# Mutations in a minibinder against an Actinomycetes transposase

The target is a transposase from Actinomycetes, or possibly one domain of it.

Target sequence: MLQIKIGPERSADPDDHLGRTALGWRPGMSEDEAWAAGRGVWKFKADRALSQNEVQIINATGTVLAVARITGISKCGDRYALEGELLRGDPRVGRPTPSPHLSRNPITYI

Starting binder: SAEAFFKRLTGEYFKKADKVKRDPKKAIKVAEKFRSRVIRFIEKYPGDKEKQRYLHRFLSYLNVELLELREKLAKQ

A model of the two together, with the target as the first chain:
């Protein structure tokens, strides 16, 4: 399982690789919004990410915001975005992750 | 296991691709060879859902990599 921690909501750069206007997490954020904010753009190793079946997007307090099945990865310069199928309504969403971490690195493999 | 099989396959690819990353012609040959191997494995294991998920994910990655490498070669 790949785990991605997103920080507080902020404005995206005008040239965001994924065409977003905002990044990060806010209270009341939908699963679709959390997936869009969390699937990229990250500096991770392609070989390691390709062997992961699922990703969970978490906020800073360790709450699971979205879960997706990983179907691929795409390049965004020297970084990556995950391609996947959002598992809408996954029972883990809204619950604490069993694998919380305090690392500054947003990317964890669990 | 499907995971062990896949980690061996991708590990072999990334090791060879790293050695030739500065030569687009050689990098294309490595990626094409592995793409052909992945297609053969997809055909070999039609009922193995775990291997299919891994193999199609890797096939998607190799297709994008080949497109980018061919564009890079065309600009030289």
């Amino acid at each position: 399982m790949l785990q991605i921690k997103i920080g507080p909501e902020r404005s995206a750069d005008p040239d965001d690789h994924l065409g977003r206007t905002a990044l990060g997490w806010r209270p009341g954020m939908s699963e679709d919004e959390a997936w869009a904010a969390g699937r990229g753009v990250w500096k991770f190793k392609a070989d390691r990410a390709l062997s992961q079946n699922e990703v969970q997007i978490i906020n800073a307090t360790g709450t699971v915001l979205a879960v997706a099945r990983i179907t691929g990865i795409s390049k965004c310069g020297d970084r990556y975005a995950l391609e996947g199928e959002l598992l809408r309504g996954d029972p883990r969403v809204g619950r604490p992750t069993p694998s919380p971490h305090l690392s500054r690195n947003p990317i964890t493999y669990i | 296991s499907a995971e062990a099989f896949f980690k061996r396959l991708t590990g072999e690819y990334f090791k060879k691709a790293d050695k030739v990353k500065r030569d687009p012609k050689k990098a294309i040959k490595v990626a094409e060879k592995f793409r052909s191997r992945v297609i053969r494995f997809i055909e070999k294991y039609p009922g193995d859902k775990e291997k299919q998920r891994y193999l199609h994910r890797f096939l998607s990655y190799l297709n994008v990599e080949l497109l980018e490498l061919r564009e890079k070669l065309a600009k030289q």

All structures and effects on binding described here are computed rather than measured, and they may be mistaken.

## Glu68→Asp

Glu68→Asp, in the binder's third helix, raises computed binding. The glutamate only grazes target Lys75, whereas the aspartate forms a salt bridge with it, although binder Tyr61 loses contact with target Ile73. The shorter side chain probably places the negative charge better. This candidate becomes the template, the best design so far and the basis for further mutations.

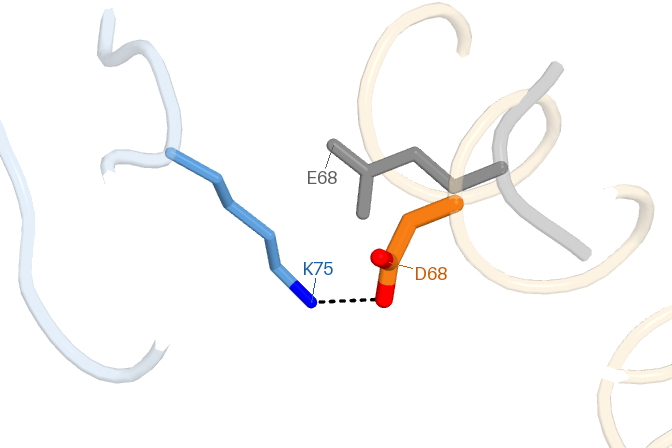
Glu68→Asp beside target Lys75, with the old side chain in gray, the new one in orange and target residues in blue. Throughout, dashed lines are the polar contacts of just the one model drawn; a bond that most other predictions lack is treated as absent in the text.

## Arg53→Asn and Tyr54→Gln

Combining Arg53→Asn and Tyr54→Gln in helix 3 gives a poorer predicted binder. Position 53 loses its glancing contacts with target Asn53 and Arg69, and Gln54 only brushes target Ser51, against which the tyrosine rests.

Elsewhere, binder Glu50 gains a hydrogen bond to target Asn53, and binder Tyr61 trades target Ala46 for Ile73. However, binder Arg57 loses its hydrogen bond to the backbone of target Ile70, and binder Phe58 leaves target Leu50. These losses may outweigh the gains. The template is unchanged.

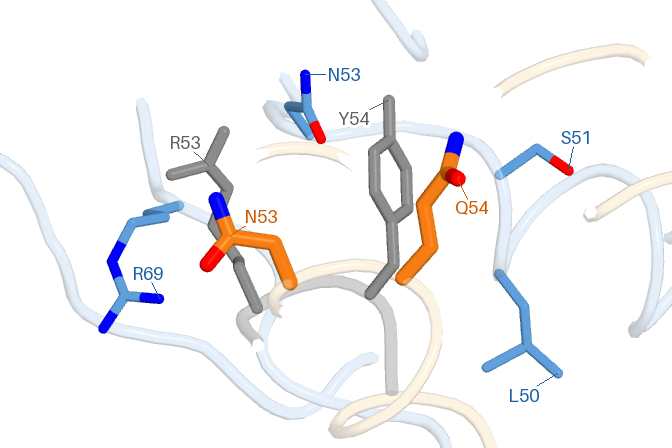
Tyr54→Gln and Arg53→Asn with target Leu50, Ser51, Asn53 and Arg69.

## Ile39→Glu and Leu67→Ala

With Ile39→Glu in helix 2 and Leu67→Ala in helix 3, predicted affinity is higher. Neither position holds a lasting contact with the target before or after, so the contacts do not explain the gain. Both mutations enter the template.

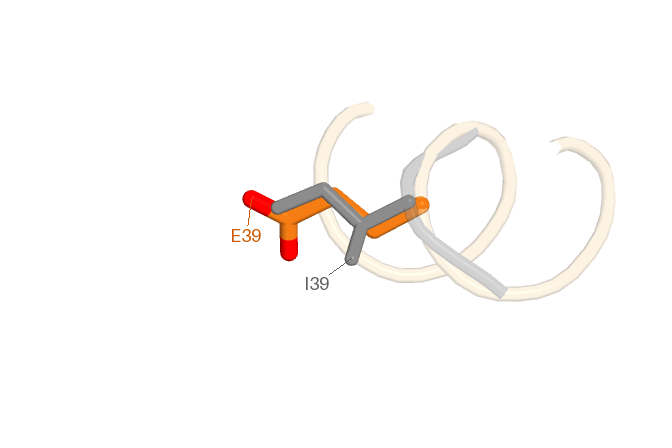
Ile39→Glu, with no target residue near enough to draw.

## Glu3→His and Glu65→Val

The candidate carrying Glu3→His in helix 1 and Glu65→Val in helix 3 ranks higher. Position 3 stays clear of the target, and the valine gives up the salt bridge between Glu65 and target Lys75.

Other contacts rearrange. Binder Ser60 now lies against target Gly72 and hydrogen-bonds to the backbone of Ile73, and binder Tyr61 reaches target Asp47. Three binder contacts lapse: Phe14 with target Ala46, Tyr54 with target Ser51, and Arg57 with the backbone of target Ile70. A better seating of helix 3 along the target strand may account for the gain, though neither mutation can be credited alone. Both are carried forward.

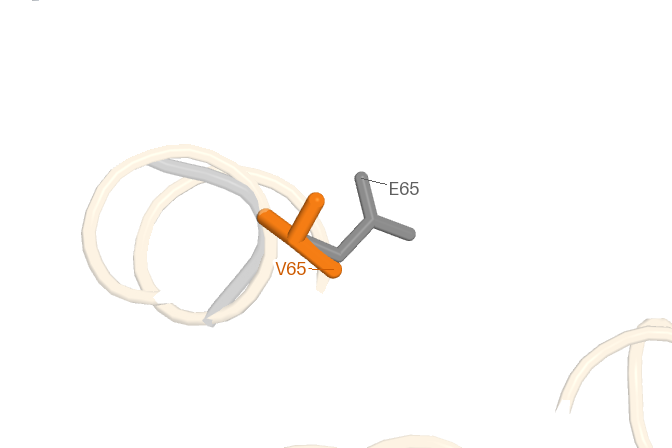
Glu65→Val, with the old binder laid onto the new pose and no target residue within drawing range.

## Arg57→Gln and Glu71→Trp

Computed binding falls steeply with Arg57→Gln and Glu71→Trp, both in helix 3, and the model cannot place the binder reliably. In the template, Arg57 hydrogen-bonds to target Asn53 and to the backbone at Leu50 and Gln52, while lying against Leu50, Ile70 and Thr71. Binder Glu71 forms a salt bridge with target Lys75. The candidate removes a charge at both sites, so either loss could be responsible. The template is retained.

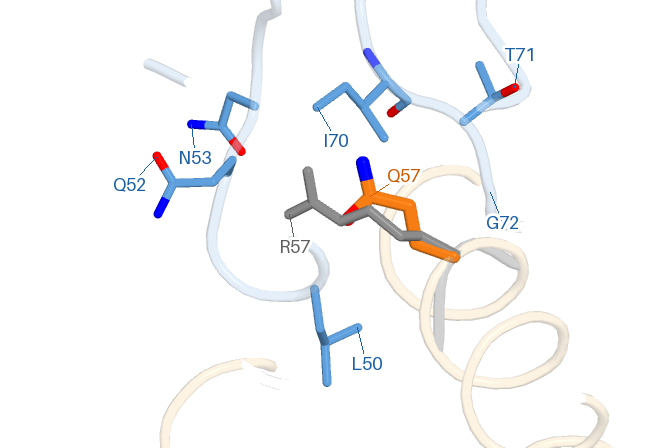
Arg57→Gln, laid onto the template's pose, with target Leu50, Gln52, Asn53 and Ile70 to Gly72.

## Arg57→Glu and Glu71→Ala

Arg57→Glu with Glu71→Ala is much less likely to bind, by the model. The binder adopts a different pose, in which Glu57 touches target Pro27 and hydrogen-bonds to the backbone of Gly28, while Ala71 finds no partner. A carboxylate cannot donate hydrogen bonds to backbone carbonyls as arginine does, and alanine cannot pair with target Lys75, which plausibly explains the move. Neither mutation is kept.

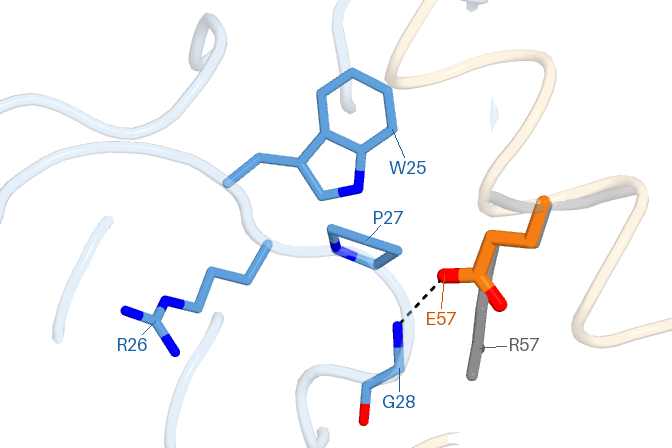
Arg57→Glu near target Trp25, Arg26, Pro27 and Gly28, with the old binder laid onto the new pose.

## Phe14→Asp and Phe58→Ile

Phe14→Asp in helix 1, paired with Phe58→Ile in helix 3, ranks far lower and yields no dependable complex. Both phenylalanines cover target Leu50, and Phe14 also meets target Asp47. Aspartate would bring a like charge toward Asp47 and a polar group toward the leucine, while isoleucine offers less reach than a ring. The template stands.

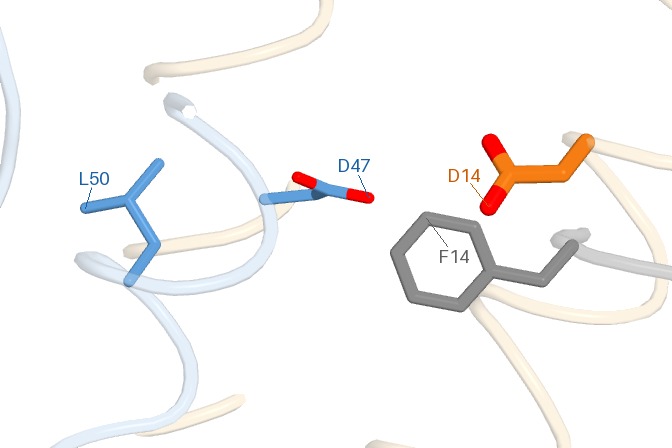
Phe14→Asp with target Asp47 and Leu50.

## Arg57→Gln

On its own, Arg57→Gln sharply lowers predicted affinity and leaves the binder's placement uncertain. This mutation is therefore enough to cause a drop like the one seen when it accompanies Glu71→Trp. Glutamine can donate hydrogen bonds, but it is shorter than arginine and neutral, and apparently cannot sustain the bonds to the target backbone at Leu50 and Gln52. The template keeps its arginine.

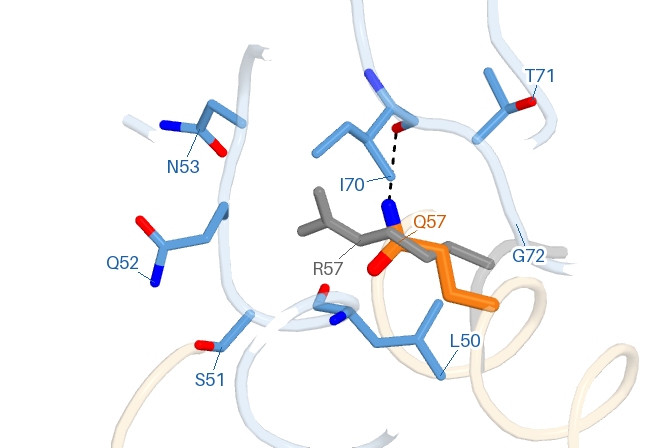
Arg57→Gln with target Leu50 to Asn53 and Ile70 to Gly72.

## Tyr54→Ser and Ser60→Ile

The helix 3 mutations Tyr54→Ser and Ser60→Ile make a far poorer predicted binder, without a trustworthy pose. Tyr54 has only a slight contact with target Asn53 in the template, whereas Ser60 sits against target Gly72 and bonds to the Ile73 backbone. Isoleucine lacks the hydroxyl and probably crowds this close approach, though losing the tyrosine may also matter. The pair is discarded.

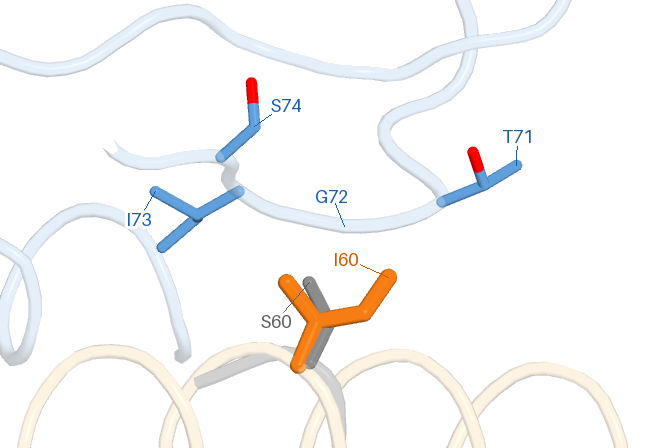
Ser60→Ile, laid onto the template's pose, with target Thr71, Gly72, Ile73 and Ser74.

## Arg53→Lys and Ser60→Arg

When Arg53→Lys accompanies Ser60→Arg, computed binding goes down heavily. The binder docks differently, and neither new side chain engages the target. Binder Arg53 lies against target Arg69 in the template despite their like charges, and lysine preserves that charge. The more drastic change is at position 60, where arginine is probably too large for the space beside target Gly72. The template remains as it is.

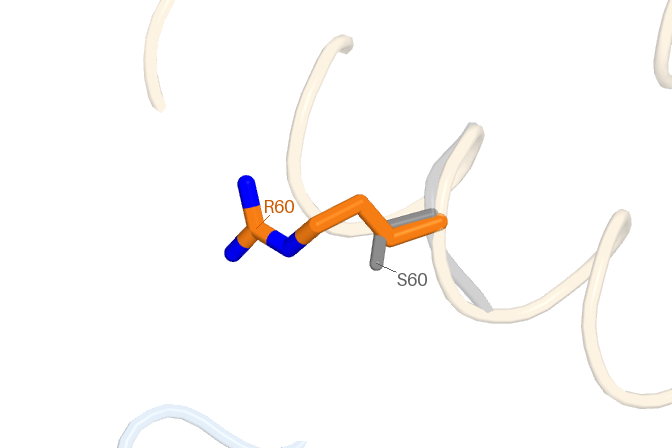
Ser60→Arg, with the old binder laid onto the new pose and no target residue close enough to show.

## Phe14→Leu and Val64→Tyr

Predicted affinity is much lower for Phe14→Leu with Val64→Tyr, and no convincing pose emerges. Val64, in helix 3, nestles among target Ile73, Ser74 and Tyr80, where a tyrosine may not fit. Leucine keeps position 14 hydrophobic but offers less surface to target Asp47 and Leu50. The two effects cannot be separated, and neither mutation is adopted.

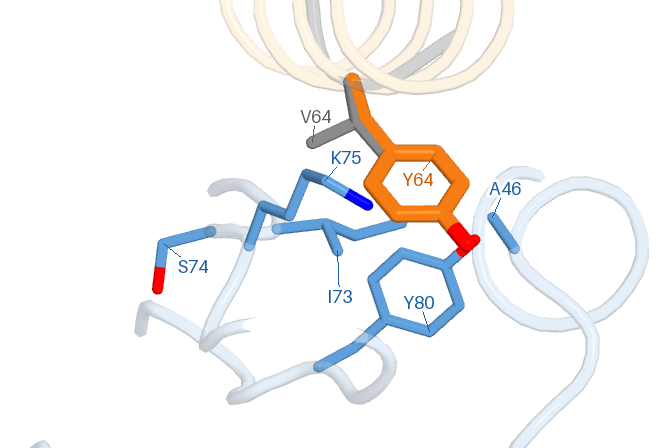
Val64→Tyr, laid onto the template's pose, with target Ala46, Ile73, Ser74, Lys75 and Tyr80.

## Ser60→Thr and Asp68→Ala

Ser60→Thr and Asp68→Ala together rank far below the template. The pose changes, leaving both positions out of contact. Alanine removes the salt bridge to target Lys75 and a hydrogen bond to target Tyr80. Threonine retains a hydroxyl, but even its extra methyl group may be too much beside target Gly72. The serine and aspartate stay.

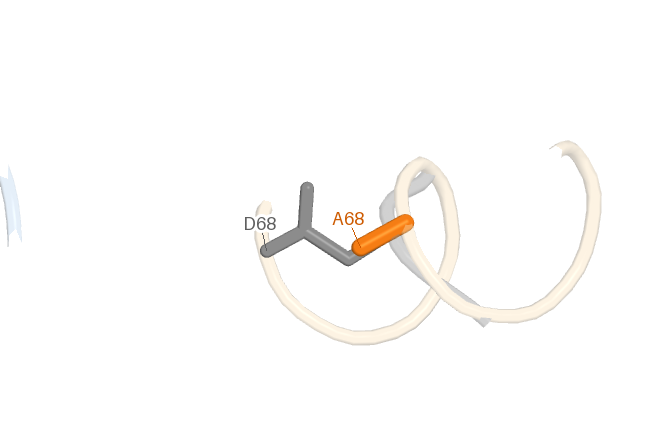
Asp68→Ala, with the old binder laid onto the new pose and no target residue near enough to appear.

## Phe6→Leu and Phe58→Ser

By the model, Phe6→Leu with Phe58→Ser is far less likely to bind, and its position on the target is unresolved. Phe6 from helix 1 and Phe58 from helix 3 both press against target Leu50. Replacing them with a smaller hydrocarbon and a small polar group probably uncovers that leucine, and might also loosen the binder's own fold. The template is unaltered.

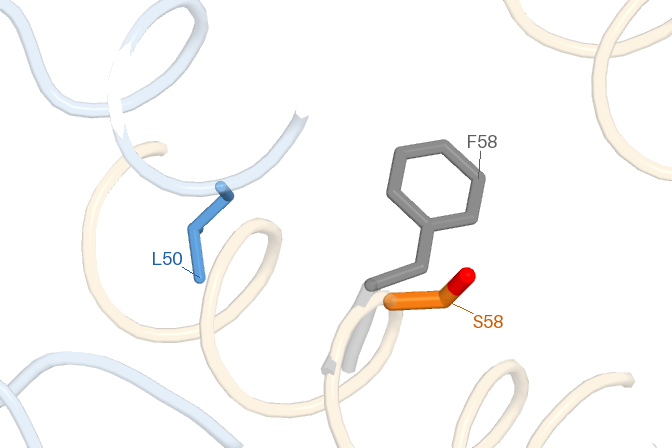
Phe58→Ser beside target Leu50.

## Phe6→Met and Ala67→Val

A large drop in computed binding follows Phe6→Met and Ala67→Val, with no well-defined complex. Flexible methionine may cover target Leu50 less effectively than the ring does. Binder Ala67 touches target Lys75 in the current template, so valine could crowd that site, and it also favors helices less than alanine. Both mutations are dropped.

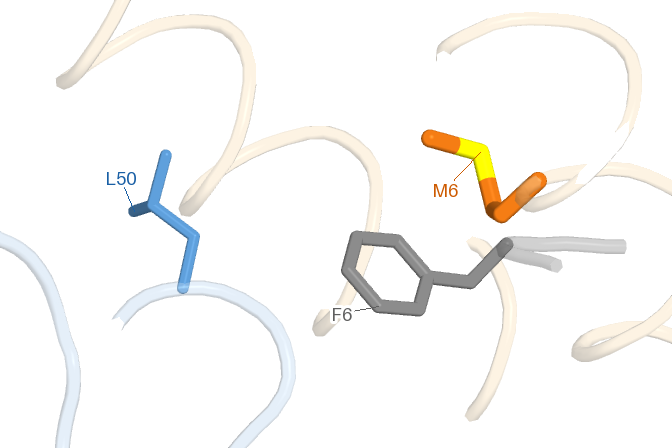
Phe6→Met beside target Leu50.

## His3→Glu and Arg57→Lys

His3→Glu with Arg57→Lys gives a better predicted binder. Lys57 preserves the hydrogen bonds to the target backbone at Leu50 and Gln52, along with the contacts to Leu50, Ile70 and Thr71. It lacks the arginine's bond to target Asn53, but the restored Glu3 now bonds to that residue, where the histidine has no partner.

Set against the glutamine and glutamate variants, this suggests that position 57 needs a long, positively charged hydrogen-bond donor. Which mutation supplies the gain is unresolved, and both join the template.

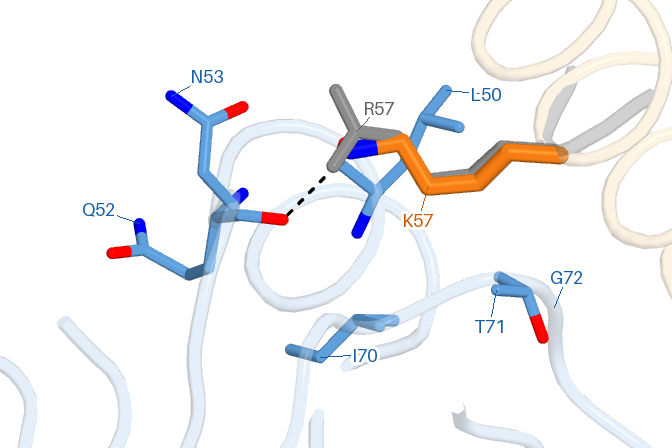
Arg57→Lys with target Leu50, Gln52, Asn53 and Ile70 to Gly72.

## Tyr61→Phe and Asp68→Ala

The candidate with Tyr61→Phe and Asp68→Ala ranks much lower, and the model settles on no clear pose. Tyr61, in helix 3, spans target Ala46, Asp47 and Leu50, and phenylalanine keeps its ring while losing its hydroxyl. Alanine again removes the bonds to target Lys75 and Tyr80. Both candidates containing Asp68→Ala fare poorly, which implicates the aspartate without isolating it. The template is kept.

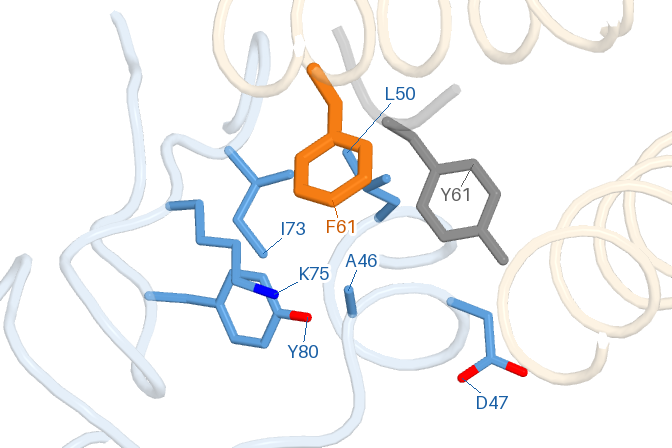
Tyr61→Phe with target Ala46, Asp47, Leu50, Ile73, Lys75 and Tyr80.

## Lys33→Arg and Pro46→Lys

Lys33→Arg in helix 2 and Pro46→Lys in a binder loop leave predicted affinity essentially unchanged. Neither site makes a persistent contact with the target in either form, consistent with the neutral result. The mutations are not carried forward.

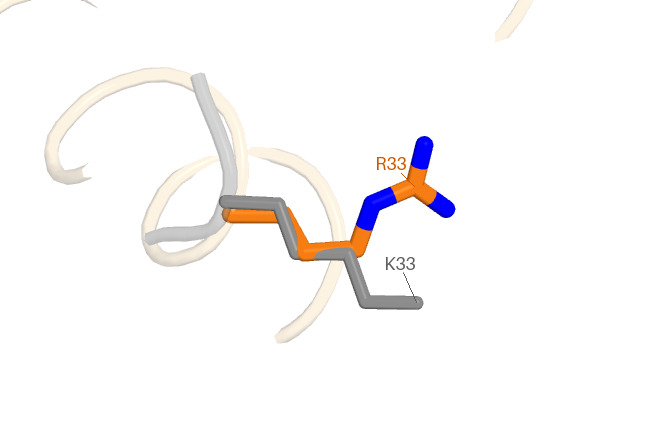
Lys33→Arg, with no target residue close enough to draw.

## The resulting design

The best design is the template produced by His3→Glu and Arg57→Lys. It ranks far above the starting binder and has a confidently modelled interface. Its net mutations are Ile39→Glu, Arg57→Lys, Glu65→Val, Leu67→Ala and Glu68→Asp.

Final binder: SAEAFFKRLTGEYFKKADKVKRDPKKAIKVAEKFRSRVERFIEKYPGDKEKQRYLHKFLSYLNVVLADLREKLAKQ

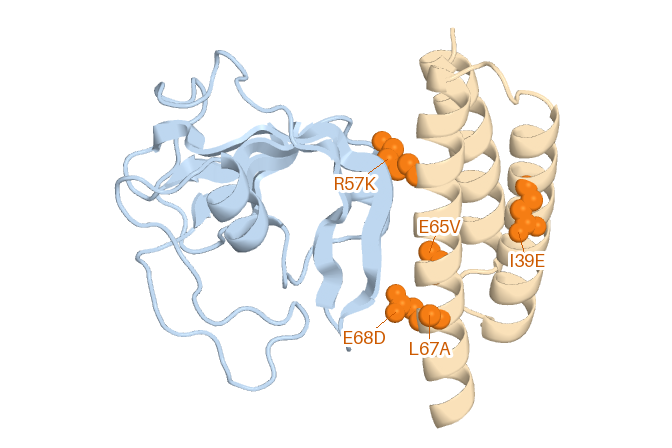
The final complex, with the target in pale blue, the binder in pale orange and side chains that differ from the start as orange spheres.

## What the predictions favor against this target

The predictions favor aromatic cover for the target helix around Leu50, supplied by binder Phe6, Phe14, Phe58 and Tyr61. Next to it, binder position 57 calls for lysine or arginine to reach the target backbone at Leu50 and Gln52, while binder Glu3 and Tyr54 hydrogen-bond to target Asn53.

Along the target strand, small side chains appear to fit best: binder Ser60 at Gly72 and the Ile73 backbone, Val64 among Ile73, Ser74 and Tyr80, and Ala67 at Lys75. Target Lys75 pairs with acidic residues at binder positions 68 and 71, but does not need one at 65. At 68, aspartate is favored over glutamate and also bonds to target Tyr80.

The clearest change to avoid is glutamine at position 57. The other cautions rest on paired mutations: the predictions disfavor reversing the charge at 57, shrinking the aromatic residues, enlarging positions 60, 64 or 67, and removing the acids at 68 or 71.